Variants of a minibinder against a barstar domain protein

The starting design was an 82-residue minibinder that laid its first helix across helices and loops of the target, a barstar (barnase inhibitor) domain-containing protein from Actinomycetes. All structures and binding effects described here came from computational prediction, not from experiments.

Target sequence: MGWLPGDEEECVLVNAREMSPLWSVLADWTGSEDEGEWTALVPVFAQIVERLDKAGSVHVYRGDAWPAHEGGERVTGEALEALLRLSSAWEYREGPPVVGLLAAFPGQP

Starting design: NKINGESLRILVSKIKRKIMFLFYLVKQMKSKKDALRAKKKVEDKAKELEEIIKSGDKEKAIKLLEELREVKEEILEIIAKN

The predicted pose of the binder on its target:
Amino acid sequence: MGWLPGDEEECVLVNAREMSPLWSVLADWTGSEDEGEWTALVPVFAQIVERLDKAGSVHVYRGDAWPAHEGGERVTGEALEALLRLSSAWEYREGPPVVGLLAAFPGQP
Amino acid sequence: NKINGESLRILVSKIKRKIMFLFYLVKQMKSKKDALRAKKKVEDKAKELEEIIKSGDKEKAIKLLEELREVKEEILEIIAKN
Repeated sequence: MGWLPGDEEECVLVNAREMSPLWSVLADWTGSEDEGEWTALVPVFAQIVERLDKAGSVHVYRGDAWPAHEGGERVTGEALEALLRLSSAWEYREGPPVVGLLAAFPGQP
Repeated sequence: NKINGESLRILVSKIKRKIMFLFYLVKQMKSKKDALRAKKKVEDKAKELEEIIKSGDKEKAIKLLEELREVKEEILEIIAKN
């Protein structure tokens, strides 16, 4: 089962409820690891994550391990805006840095 | 299907993260009996992942992802009841 146009925000929220790294959003959305396809989508999902952060629904953390909020730092403001627009922040990585999402309420799924 | 375009490497990473999240959920359980049962299920899935890594069997990885969704739903139901 795949995502439909207009479901971008829900895809972010589902990943945030599982404390997922940013790349998981793109992997889930596309069902692929096509680097060009992922890069083209970064602006769309960056805007959504930034909007959800401003609304208090999703927080972004950068840390050394998953889950990023345990021991990592929350990224906000201009630093967040810049981070989310770097394609490298959305690239698949096994190791650090981990840029992860955290749903604000009700804490867990 | 969208998942068919992902490499085994990506699938394994997704599975690892979901398993870690399931252990995180088990730690939230109030009932020790429920927690032990759920923990066993998650551990069994972690062993399946080890076998998938050794075999390189992408189809089994895709199947394991679906099974993890089912386990997550079961665990969430238990948490919601308690």

In the binder's opening loop, E6 rested on target G31 and S7 hydrogen-bonded to target E33. Along helix 1, I10 and S13 met target Y92, R17 lay against target P21 and W66, and M20, F21 and Y24 together covered target W66 and M19. Salt bridges joined binder R9 to target E33, binder K14 to target D28, and binder R17, K18 and K72 to target E18.

The first mutant, L76->F, altered a helix 3 leucine that lay against target P109. Predicted binding stayed about the same. The phenylalanine met target R17 instead, apparently trading one peripheral contact for another.

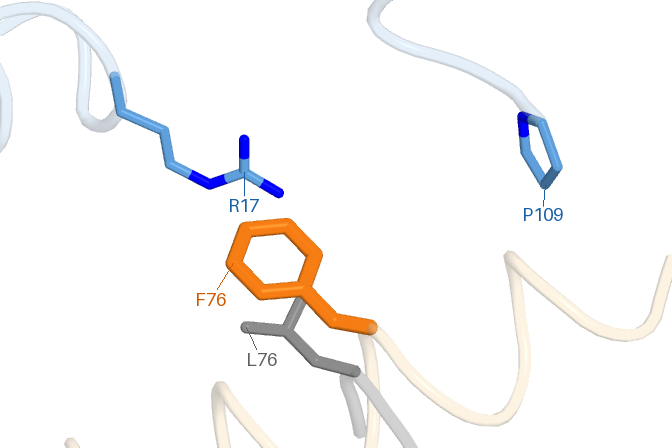
Binder L76->F near target R17 and P109, with the old side chain in gray, the new one in orange and target residues in blue. In every panel, a dashed line is a polar contact in that particular model; some don't hold up in repeat predictions, and the text doesn't count them.

I3->F replaced a loop residue that had no consistent contact with the target. It was predicted to make little difference to binding. The ring only grazed target G31, probably burying too little surface to matter.

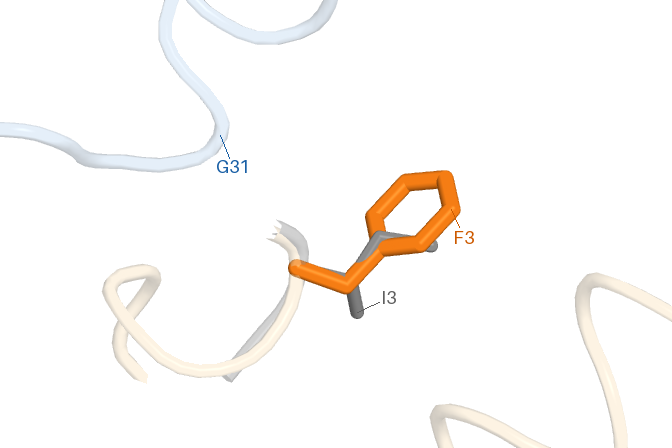
Binder I3->F beside target G31.

R9->Q + I10->V changed two helix 1 residues that both touched target E33 and Y92. Binding was predicted to be roughly unchanged. The mutant could not be placed reliably on the target, however, so this was weak evidence that either original side chain was dispensable.

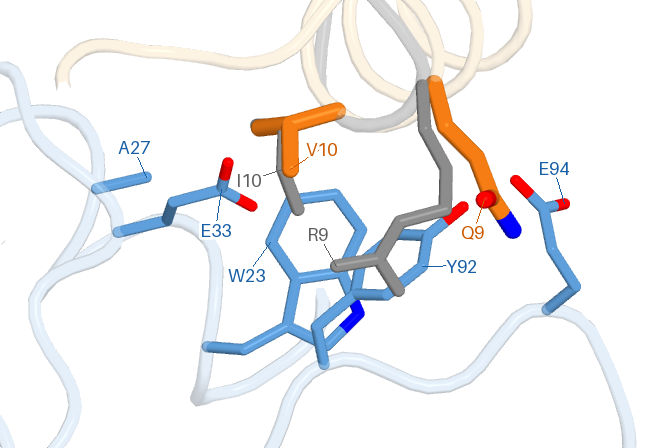
Binder R9->Q + I10->V, overlaid on the earlier design's pose, with target W23, A27, E33, Y92 and E94.

In G5->N + K18->R, the loop glycine had lightly brushed target G31, S32 and E33, and the lysine had paired with target E18. The combination left predicted binding much as it was. The asparagine found no lasting partner, while the arginine kept the salt bridge, as expected from its conserved positive charge.

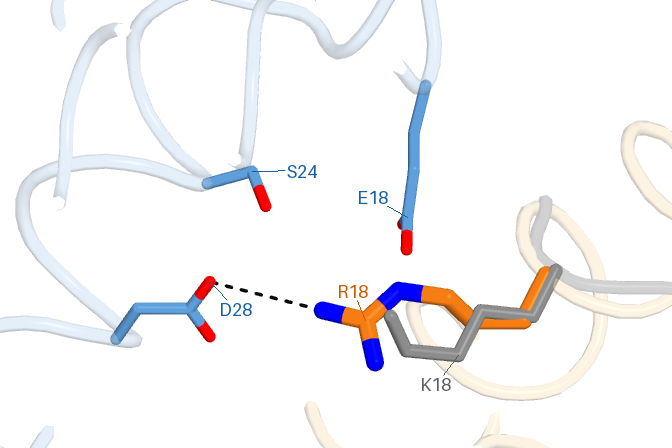
Binder K18->R with target E18, S24 and D28.

L25->F enlarged a helix 1 residue with no stable target contact. No appreciable effect on binding was predicted. The ring just reached target M19, and a new hydrogen bond from binder Y24 to target E70 came with the loss of polar contacts elsewhere.

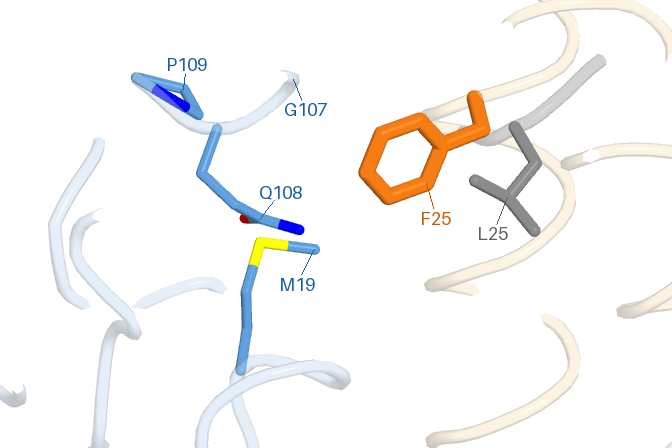
Binder L25->F with target M19, G107, Q108 and P109.

R17->E reversed the charge of a mid-helix arginine that formed a salt bridge with target E18, hydrogen-bonded to S20 and S24, and leaned on P21 and W66. Predicted binding held about level. The glutamate lay against target P21 and W23, suggesting that the arginine's polar network had brought little net benefit.

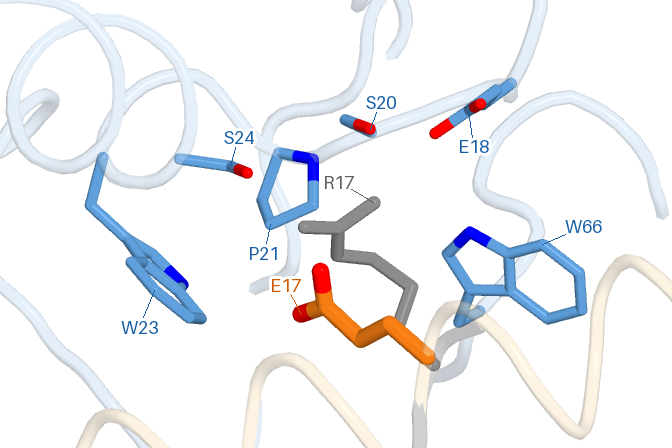
Binder R17->E among target E18, S20, P21, W23, S24 and W66.

R9->V + L25->Y replaced the arginine that engaged target E33 and Y92, along with a leucine lacking a steady partner. This mutant was predicted to impair binding, and its placement was uncertain. Loss of the salt bridge was an incomplete explanation, since the earlier glutamine had also removed that charge, and neither change was tested alone.

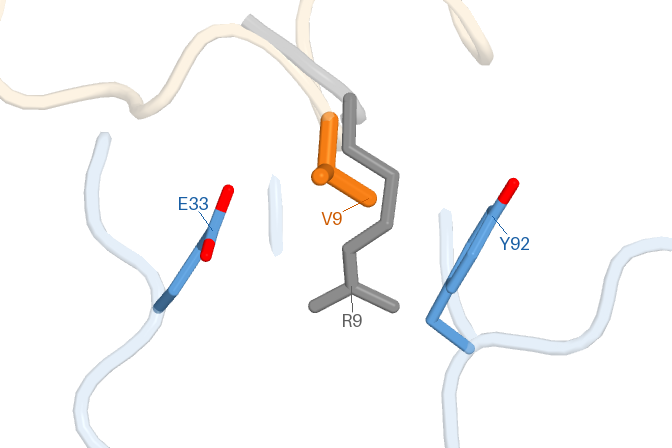
Binder R9->V near target E33 and Y92.

R17->D put a short acidic side chain in place of the arginine spanning target E18, P21 and W66. It was predicted neither to improve nor to impair binding appreciably. The aspartate only skimmed target P21 and W23, again implying that positive charge was unnecessary here.

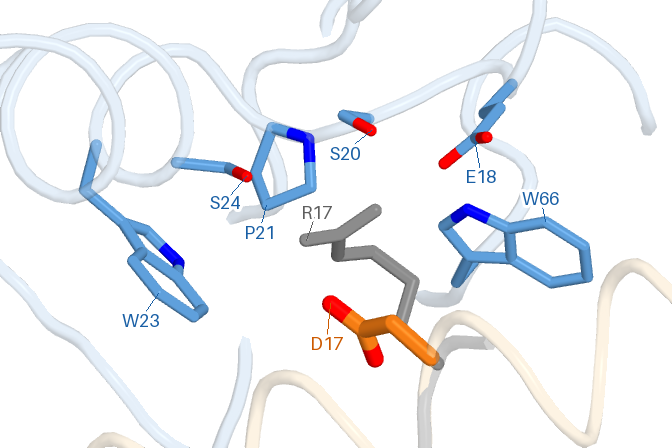
Binder R17->D with target E18, S20, P21, W23, S24 and W66.

R17->H exchanged the same arginine, with its polar links to target E18, S20 and S24, for a compact ring. The change was predicted to improve binding, and this mutant replaced the starting design as the running best. The histidine nestled against target P21, W23 and W66. This largely nonpolar patch probably suited a mostly neutral ring better than any of the charged side chains.

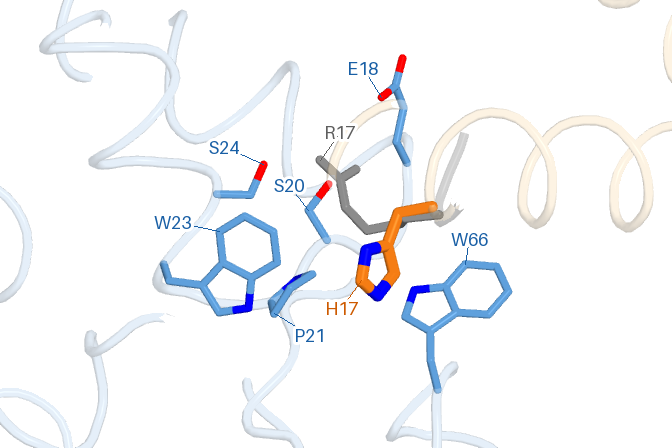
Binder R17->H amid target E18, S20, P21, W23, S24 and W66.

On that background, I3->Y + H17->L altered a loop residue without a regular partner and the histidine on target P21, W23 and W66. A further improvement in binding was predicted, and both changes were carried forward. The tyrosine made no steady contact, while the leucine sat on target P21 and W23. Leucine's greater hydrophobicity was a plausible cause, although the two contributions were not separated.

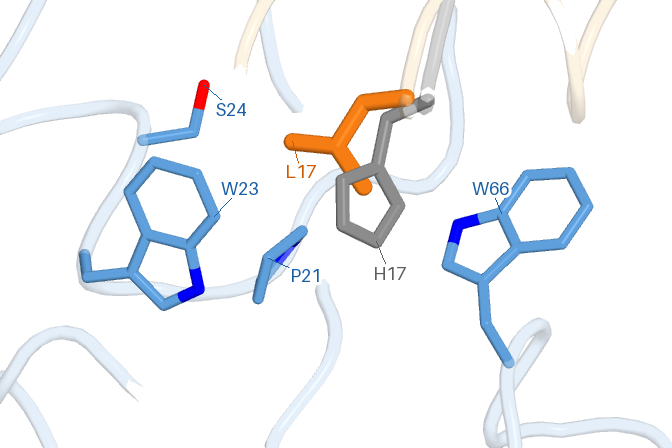
Binder H17->L with target P21, W23, S24 and W66.

E6->L replaced a loop glutamate that touched target G31 and S32 and shared a backbone hydrogen bond with G31. It was predicted to improve binding greatly and joined the running best. The leucine stayed against both residues and also reached target A27, while binder K14 gained a hydrogen bond to target S24. Added nonpolar contact may have helped, as may removing a negative charge near target D28 and E33.

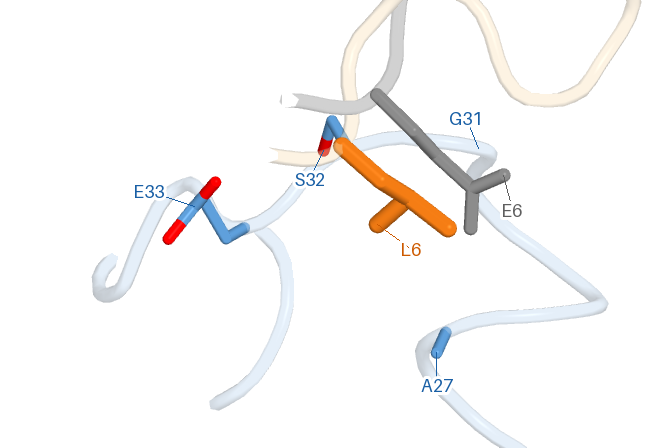
Binder E6->L beside target A27, G31, S32 and E33.

In K14->H + Y24->N, the lysine had contacted target W23, S24 and D28, and the tyrosine had covered target M19. Together the changes were predicted to impair binding. The histidine kept the hydrogen bond to S24 but lost the D28 salt bridge and W23 contact, and the asparagine scarcely reached target M19 and E70. Either change could have been responsible.

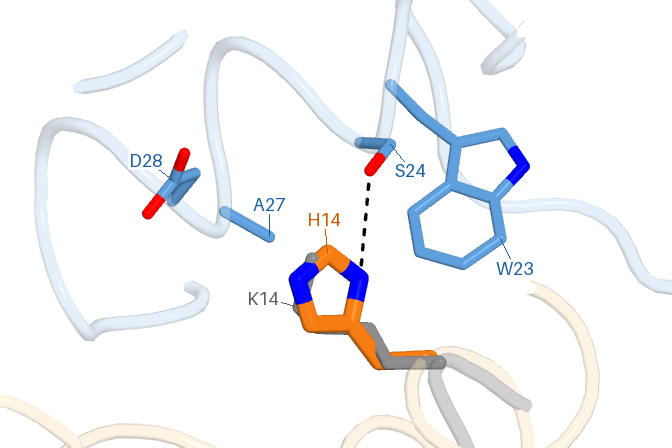
Binder K14->H with target W23, S24, A27 and D28.

N4->V altered a loop asparagine in marginal contact with target G31. Predicted binding was essentially unaffected. The valine had no persistent partner, consistent with a position outside the main interface.

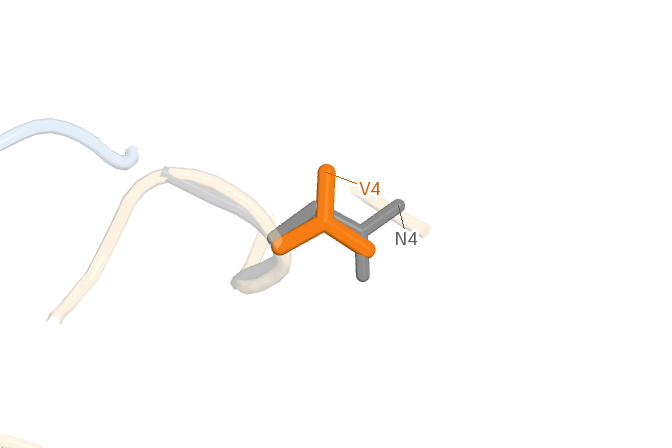
Binder N4->V, with no target residue close enough to be drawn.

G5->Y + M20->V replaced a glycine whose backbone hydrogen-bonded to target G31 and a methionine resting on target W66. The pair was predicted to impair binding severely. The tyrosine met target S32 without that backbone bond, and although the valine still touched target W66, binder F21 no longer did. A bulky ring may have disturbed the loop, or the short, branched valine may have loosened packing around the tryptophan.

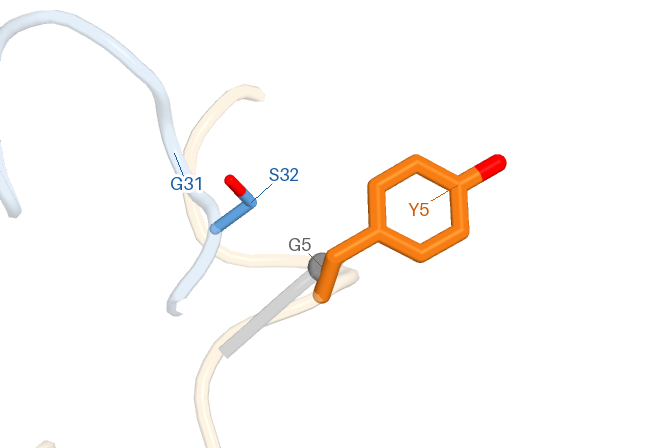
Binder G5->Y near target G31 and S32.

L6->V shortened the leucine lying on target A27, G31 and S32. Binding was predicted to remain similar, and leucine was retained. The valine no longer reached A27, while binder Y3 and G5 gained hydrogen bonds to target D28 and E33, respectively. Those bonds may have compensated, or replacing the glutamate with a nonpolar residue may have mattered more than reaching A27.

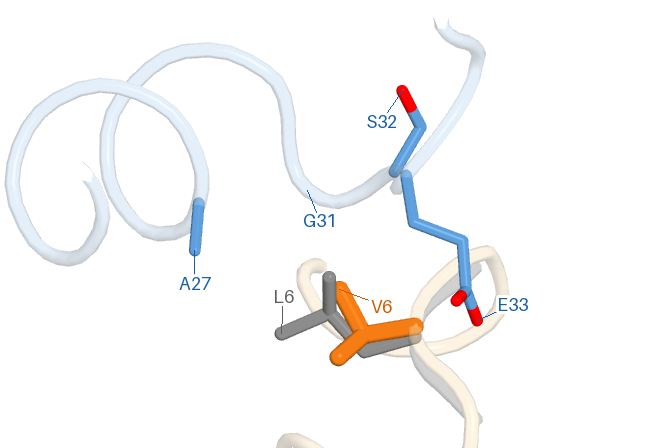
Binder L6->V with target A27, G31, S32 and E33.

S13->I changed a helix 1 serine that sat against target W23 and Y92 and hydrogen-bonded to the latter. A large impairment of binding was predicted. The isoleucine touched both rings and target E94 but lacked the hydrogen bond, suggesting that this site suited a small polar side chain better than added hydrophobic bulk.

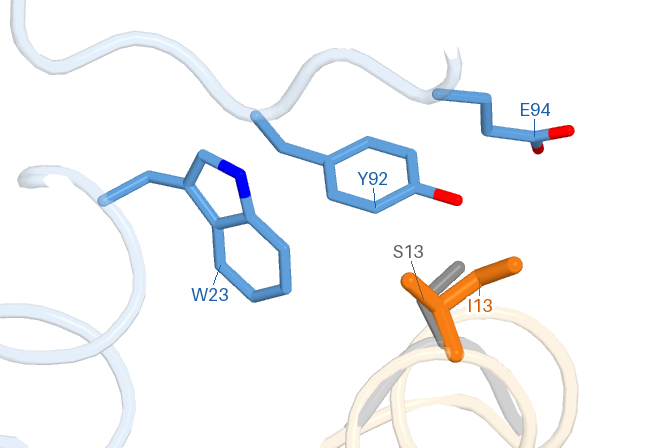
Binder S13->I among target W23, Y92 and E94.

The best design overall carried I3->Y + E6->L + R17->L relative to the start. It was predicted to bind far better, with a confidently modelled interface.

Final sequence: NKYNGLSLRILVSKIKLKIMFLFYLVKQMKSKKDALRAKKKVEDKAKELEEIIKSGDKEKAIKLLEELREVKEEILEIIAKN

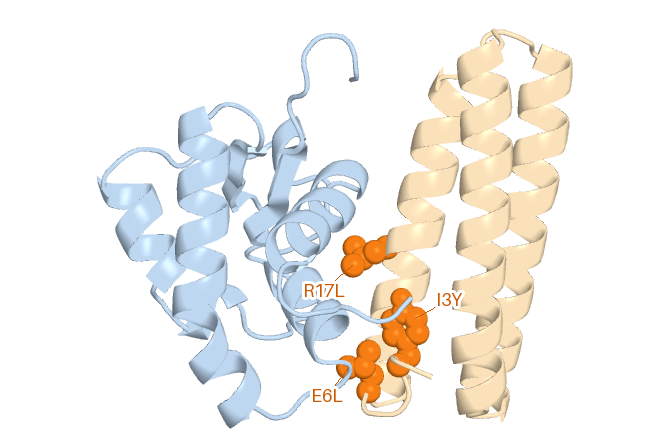
The final complex, with the target in pale blue, the binder in pale orange and side chains that differ from the start as orange spheres.

Taken together, the predictions favored a binder with an uncharged side chain at position 17, leucine or histidine, against target P21, W23 and W66, and with leucine or valine at position 6 against target G31 and S32. They also favored a small, hydrogen-bonding serine at position 13 beside target Y92. Less direct evidence, from paired changes, supported keeping binder G5 in the loop, K14 opposite target D28, M20 on target W66 and Y24 on target M19. Binder R9 and I10 on target Y92, the ring of binder F21, and positive charges facing target E18 rounded out the modelled interface. The predictions disfavored charge at binder position 17, glutamate at 6 and isoleucine at 13, and gave no reward for phenylalanine at the peripheral positions 3, 25 and 76.